Design review of a nanobody against a Streptomyces thioredoxin

A tryptophan in a surface loop was the most distinctive residue of this site, the only aromatic side chain in a patch made mostly of small and aliphatic ones. The target was thioredoxin from an unclassified Streptomyces, and the binder was a nanobody (VHH). Nothing was measured in the laboratory: all structures and binding effects were computed predictions.

Target sequence: MALLTVTDVSFDTEVLHASGPVALLFWAEWAGAAKLVRAHLETVSDEYADRLTPAVLDIDQNPGTLPRYEETAIPVLMFFRDGAVAGKRVGAQSEGQIREFLDSLL

Starting nanobody: EVQLVESGGGLVQAGGSLRLSCAASGSIFRIEIMRWYRQAPGKQRELVASIDSDGDTIYVDSVKGRFTISRDNAENTLYLQMNSLKPEDTAVYYCWDVRRGPNYLVYWGQGTQVTVSS

Numbering runs sequentially along each chain and follows no antibody scheme. In the starting model, the tryptophan, target W30, was surrounded by binder I33 from CDR1 and W96, V98 and Y104 from CDR3. CDR3 also ran alongside the target loop from T72 to I74, while binder R35 formed a salt bridge with target D60. From the framework, Y37, R45 and W108 rested on target P63, with W108 also reaching P67, and Q44 met target V9. Each step edited the working design, meaning the best one found up to that point.

1. N103R, in CDR3, gave a predicted loss and was not kept. The asparagine had only grazed target A73, I74 and the stretch from V90 to A92, and with arginine the nanobody could not be placed reliably. A long, charged side chain may have suited this largely nonpolar patch poorly, though no trustworthy structure was available to confirm that.

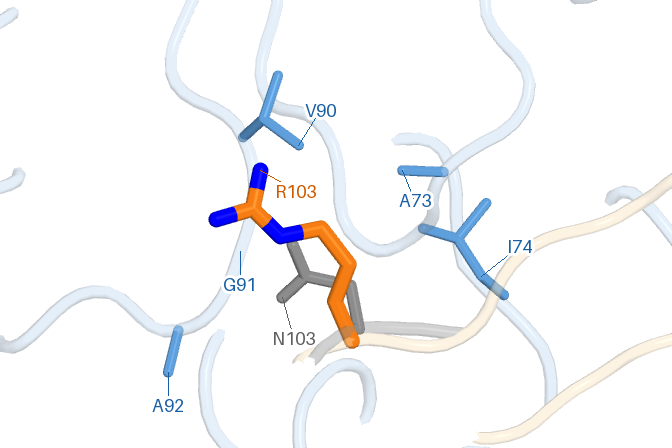
Binder edit N103R beside target A73, I74, V90, G91 and A92, with the old side chain in gray, the new one in orange and target residues in blue. The close-ups each come from a single predicted structure, whose polar contacts are dashed; the text counts only contacts that most of the models share.

2. Y104P ranked lower than the working design. The CDR3 tyrosine had lain against target W30 and A31 while its backbone hydrogen-bonded to that of target I74. Proline preserved the bond and the W30 contact, and binder V106 now touched W30 too, but the A31 contact disappeared. The compact proline ring probably covered this loop less well than tyrosine, which stayed.

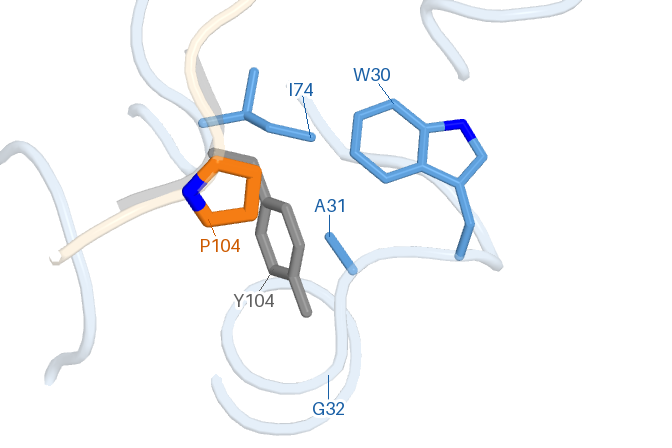
Y104P shown with target W30, A31, G32 and I74.

3. V98W was predicted to be severely damaging. Valine at this CDR3 position had sat directly against target W30, and the variant yielded no dependable model of the complex. Since binder I33, W96 and Y104 already crowded around the same tryptophan, a likely explanation was that another large ring did not fit. The edit was dropped.

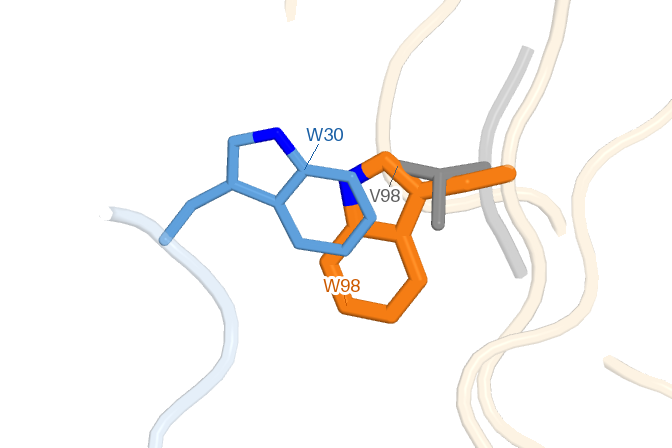
V98W next to target W30.

4. Y107F left predicted binding essentially unchanged. Both rings leaned on target T72 from the end of CDR3, which suggested that the tyrosine hydroxyl added little there. The edit was tolerated in the model but offered no advantage, so the working design retained Y107.

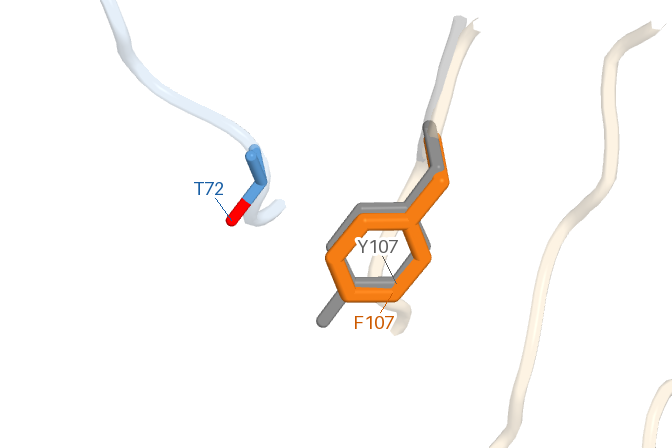
Y107F alongside target T72.

5. For Y107R, the predicted effect was negative. Arginine held no consistent contact with the target where tyrosine had met T72, and the neighboring binder W108 lost its contact with target P67. Together with step 4, this suggested that an aromatic ring served this edge of the interface better than a flexible, charged chain. Tyrosine again remained.

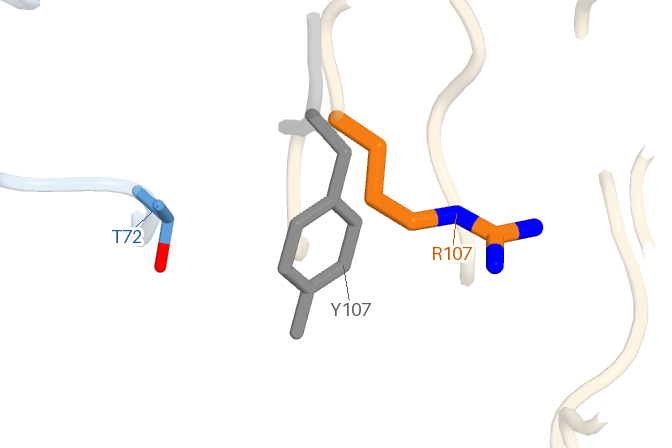
Y107R with target T72 in view.

6. I33V/N103H/L105N was predicted to diminish binding and was set aside. Beforehand, binder I33 had touched target W30, N103 had skimmed the patch around target V90, and L105 had rested on target A73. The variant's placement was uncertain. Shortening one hydrophobic side chain and making another polar could have weakened the packing, but this step could not divide the loss among the three edits.

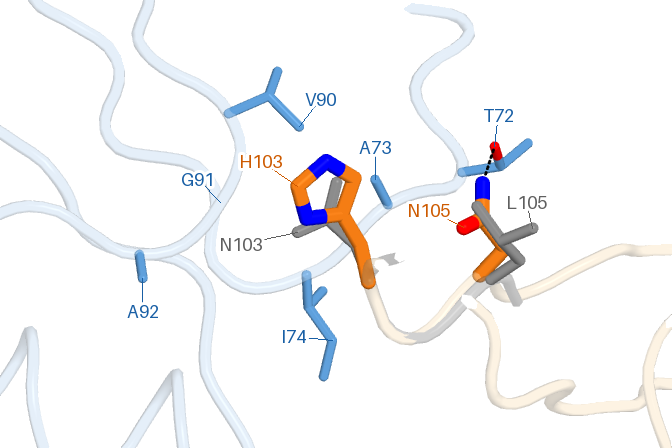
The N103H and L105N edits near target T72 to I74 and V90 to A92.

7. I33V alone also ranked lower, so isoleucine stayed. The edit removed a single methylene group from a CDR1 side chain in contact with target W30, and the complex was no longer modelled with confidence. Isoleucine's extra reach may have been needed to meet the indole ring. This edit could have accounted for the loss in step 6, although that did not show the other two to be harmless.

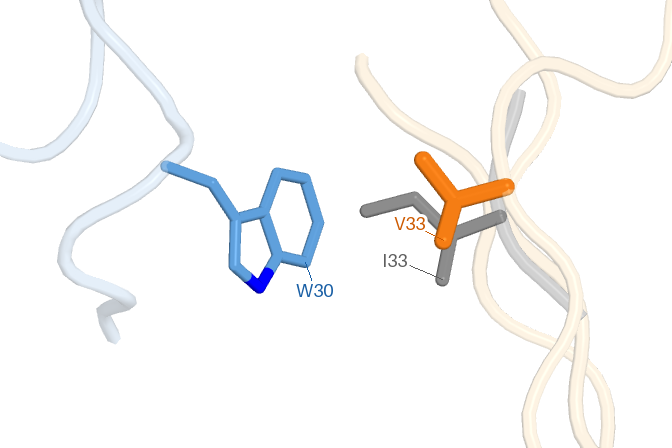
I33V beside target W30.

8. I33V/R35G/V106L produced a large predicted loss and was discarded. In the working design, binder I33 met target W30, R35 paired with target D60, and the V106 backbone hydrogen-bonded to that of target T72. No reliable arrangement emerged for the variant. It included the already unfavorable I33V, and glycine could not supply the salt bridge, which plausibly deepened the loss. The separate effects of R35G and V106L could not be read from this combination.

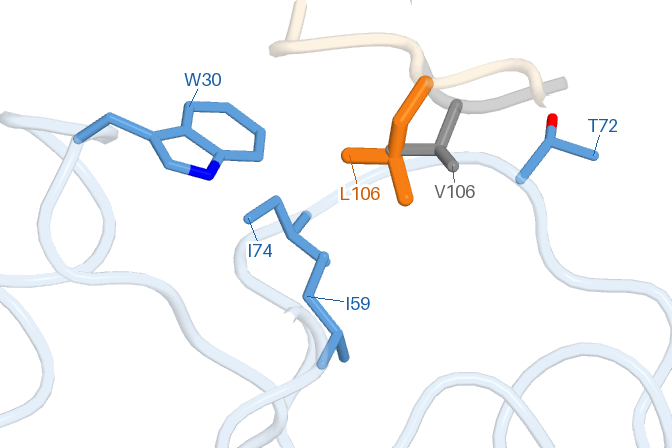
The V106L edit among target W30, I59, T72 and I74.

9. E32I brought a predicted gain and entered the working design. Neither glutamate nor isoleucine at this CDR1 position made a persistent target contact in this comparison, so the contacts did not explain the result. Removing a charge next to binder I33 may have suited the nonpolar surroundings of target W30, or altered how CDR1 sat, but both ideas were conjecture.

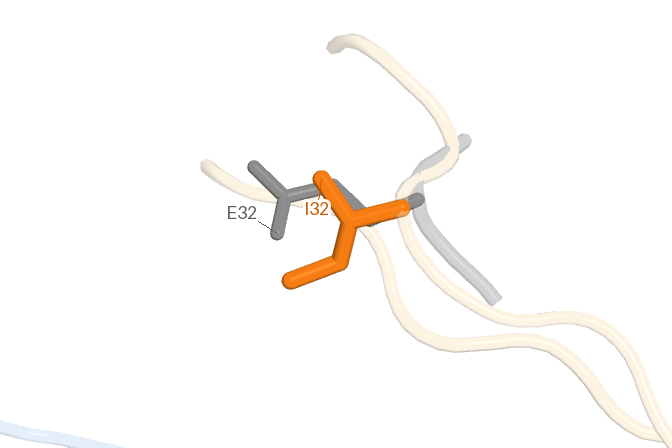
E32I, with no target residue near enough to be drawn.

10. Y104V ranked far below the new working design and was rejected. By now the tyrosine was making a hydrogen bond to the backbone of target G32, in addition to its earlier contacts. Valine kept the backbone bond to target I74 and lay against W30 and I74, but reached neither A31 nor G32. As with proline, preserving the backbone pairing seemed insufficient when the side chain was too short to span the tryptophan's loop.

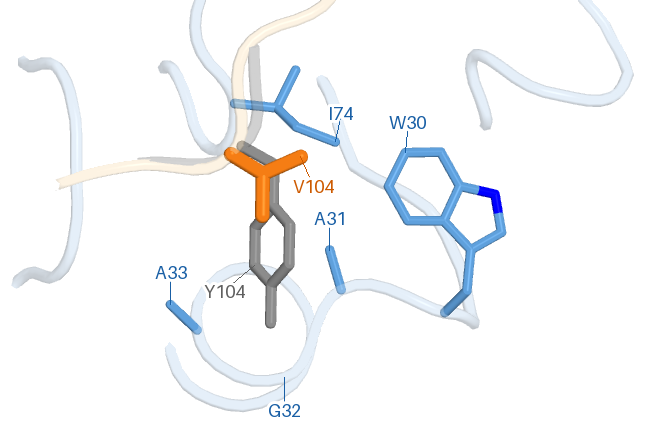
Y104V with target W30 to A33 and I74.

11. The predicted effect of I33T/Y104N/L105A was strongly negative. Binder I33 and Y104 had both bordered target W30, with Y104 also engaging A31, G32 and I74, while L105 had covered target A73. With smaller or more polar residues at all three positions, the nanobody had no well-defined position on the target. Loss of hydrophobic surface was a reasonable reading, though no single edit could be blamed, and none was carried forward.

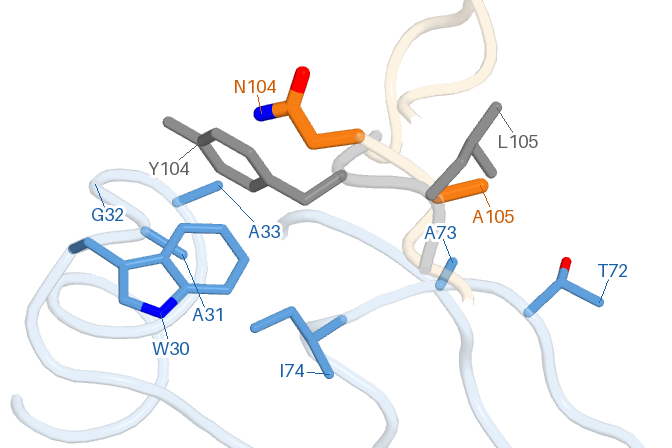
The Y104N and L105A edits with target W30 to A33 and T72 to I74.

12. Y104W/L105K/V106H was predicted to diminish binding sharply, leaving the working design as it was. These consecutive CDR3 residues had followed target T72 to I74, with backbone hydrogen bonds on either side of the contact between binder L105 and target A73. The variant's model was too uncertain to show new contacts. Added bulk and charge may together have disturbed this close pairing of the two chains.

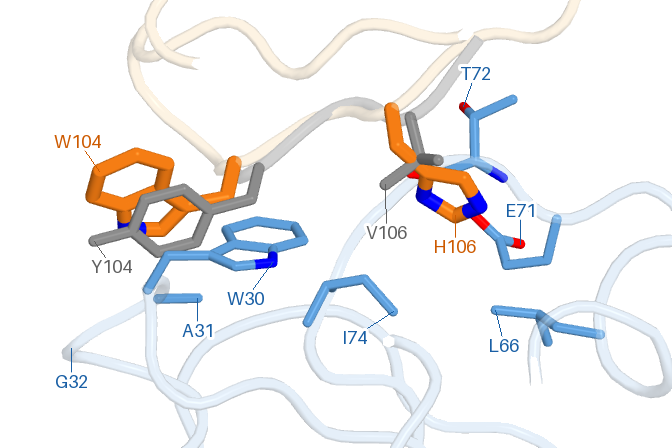
The Y104W and V106H edits amid target residues including W30, A31, L66, T72 and I74.

13. V106L by itself was predicted to boost binding, and it joined E32I in the working design. Valine had contributed a backbone hydrogen bond to target T72. Leucine retained it and added side-chain packing against target W30 and T72, apparently because its greater length let it bridge the two target loops. The same edit had been part of the large loss in step 8, a reminder that a poor combination can conceal a useful member.

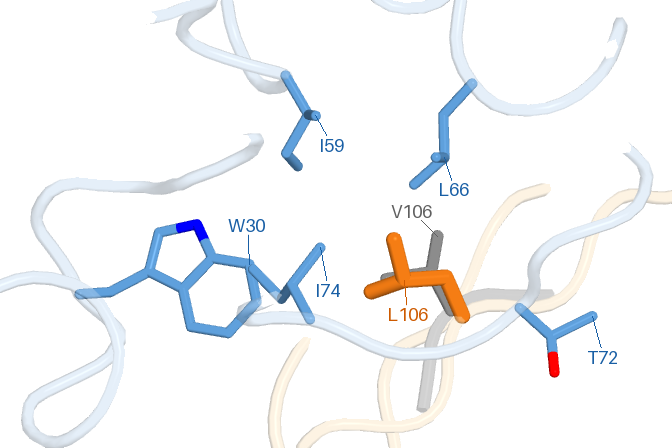
V106L surrounded by target W30, I59, L66, T72 and I74.

14. F29L was predicted to be tolerated, ranking about level with the working design. Neither side chain at this CDR1 position engaged the target in a sustained way, consistent with a neutral exchange of hydrophobic residues outside the interface. The edit was not adopted.

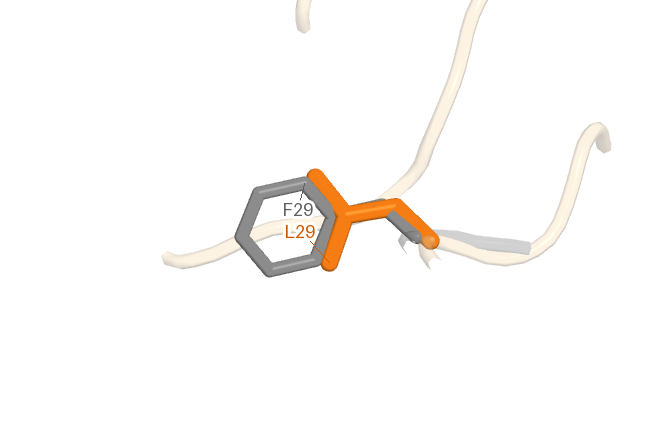
F29L, with no target residue close enough to appear.

15. I28T/D56E/V98A ranked higher, and all three edits were carried forward. Binder positions 28 in CDR1 and 56 in CDR2 had no stable target contact before or after. Alanine at 98 still touched target W30, and binder L106 now extended its contacts to target I59 and I74. A smaller residue at 98 may have let CDR3 settle closer, which would fit the large loss with tryptophan in step 3. V98A was never tried alone, however, so the gain belonged to the set.

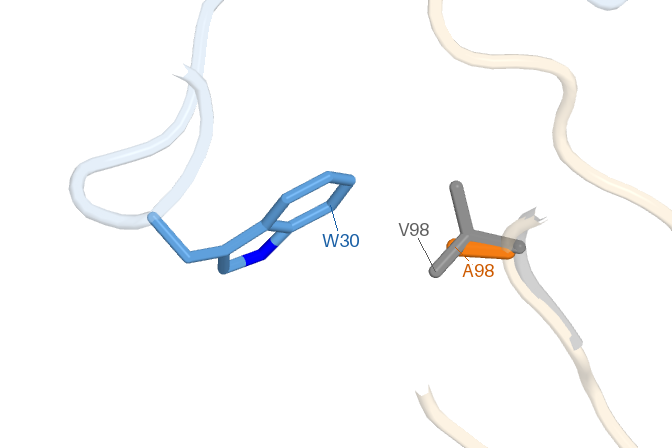
The V98A edit beside target W30.

16. R35F led to a large predicted loss, and arginine was retained. Phenylalanine could not replace the salt bridge from CDR1 to target D60, and no convincing bound arrangement was found. This step isolated position 35, as step 8 had not, and supported the inference that the acidic D60 was best met by a positively charged partner. Poor accommodation of the rigid ring may also have contributed.

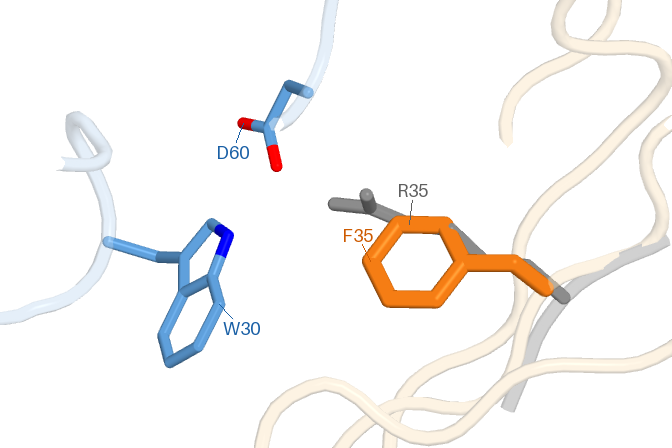
R35F, with the variant laid onto the earlier design's pose, near target W30 and D60.

17. R35P/Y104H/L106F ranked far lower and was not taken up. It replaced the arginine paired with target D60, the tyrosine lying on target W30, A31 and I74, and the leucine nestled among target W30, I59, T72 and I74. The resulting complex could not be modelled reliably. Losing the salt bridge was a plausible cause, but proline might also have strained the backbone, and the effects of histidine and phenylalanine remained unresolved.

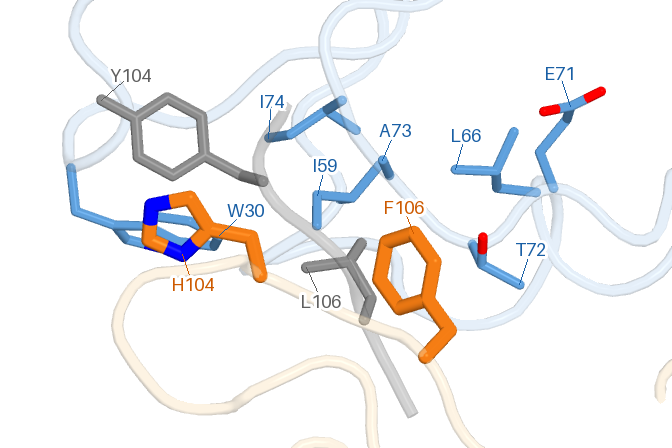
The L106F and Y104H edits with target W30, I59, L66 and E71 to I74.

18. Y104E was predicted to be damaging, so tyrosine stayed. Glutamate reproduced the tyrosine's contacts with target W30, A31 and I74, including the backbone hydrogen bond to I74, so the contacts alone did not account for the loss. Presumably a carboxylate paid a price for leaving water to lie on nonpolar groups, and offered them less surface than an aromatic ring.

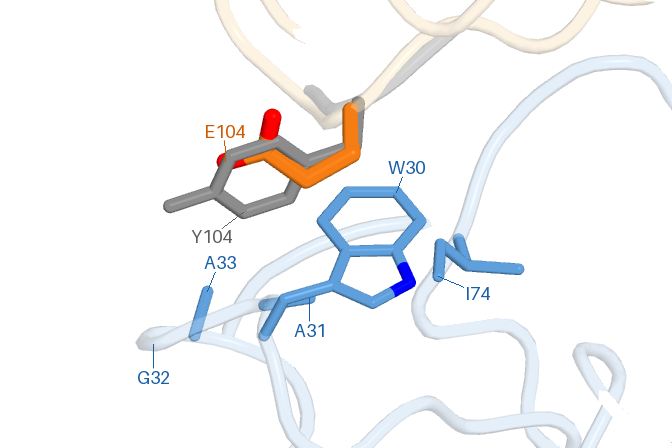
Y104E near target W30 to A33 and I74.

19. N103Q made no appreciable difference to predicted binding and was not kept. The longer glutamine settled against target A73, V90 and G91, which asparagine had only brushed. Closer contact thus brought no evident reward, perhaps because a polar amide had little to gain on this largely nonpolar surface, where arginine had ranked lower in step 1.

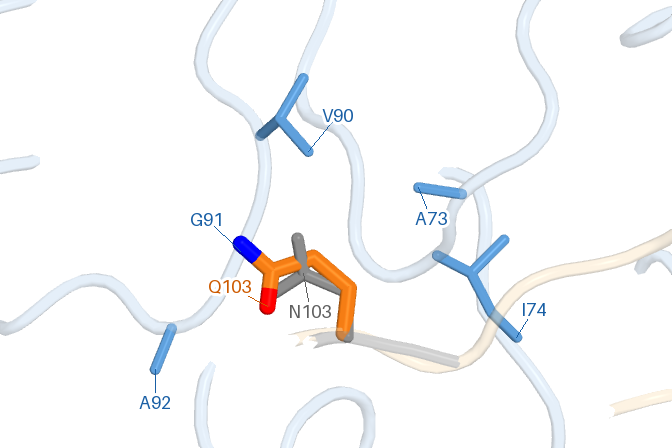
N103Q beside target A73, I74 and V90 to A92.

The best design overall was the one reached in step 15, carrying I28T/E32I/D56E/V98A/V106L. It ranked far higher than the starting nanobody, and its interface was predicted with confidence.

Final nanobody: EVQLVESGGGLVQAGGSLRLSCAASGSTFRIIIMRWYRQAPGKQRELVASIDSDGETIYVDSVKGRFTISRDNAENTLYLQMNSLKPEDTAVYYCWDARRGPNYLLYWGQGTQVTVSS

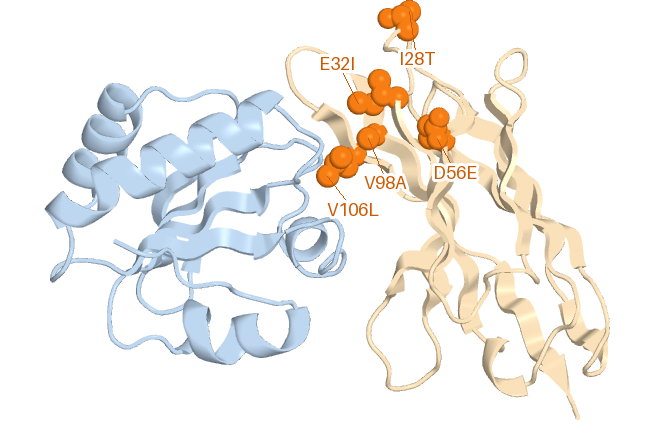
The whole final complex, with the target in pale blue, the binder in pale orange and the side chains that differ from the start as orange spheres.

Above all, the predictions favored a closely fitted hydrophobic enclosure for target W30, formed in the final model by binder I32, I33, W96, A98, Y104 and L106. Isoleucine was preferred to valine at 33 and to glutamate at 32, although the I32 contact was not evident when that edit was made. Position 98 suited a small side chain, with alanine supported only as part of a combined edit. At 104, tyrosine outranked proline, valine and glutamate. Leucine at 106 was predicted to be advantageous, ultimately reaching target I59, T72 and I74 as well as W30.

Around that center, the favored designs kept the backbone hydrogen bonds from binder 104 and 106 to target I74 and T72, with L105 against target A73, and the salt bridge from binder R35 to target D60. Framework Y37, R45 and W108 covered target P63, Y37 also bonded to the D60 backbone, and Q44 met target V9, but those binder positions were never edited. There was latitude for leucine at binder 29, glutamine at 103 and phenylalanine at 107. The predictions argued against giving up R35, placing a bulky ring at 98, shortening the side chains at 33 or 104, or introducing the charged residues tried at 103, 104 and 107.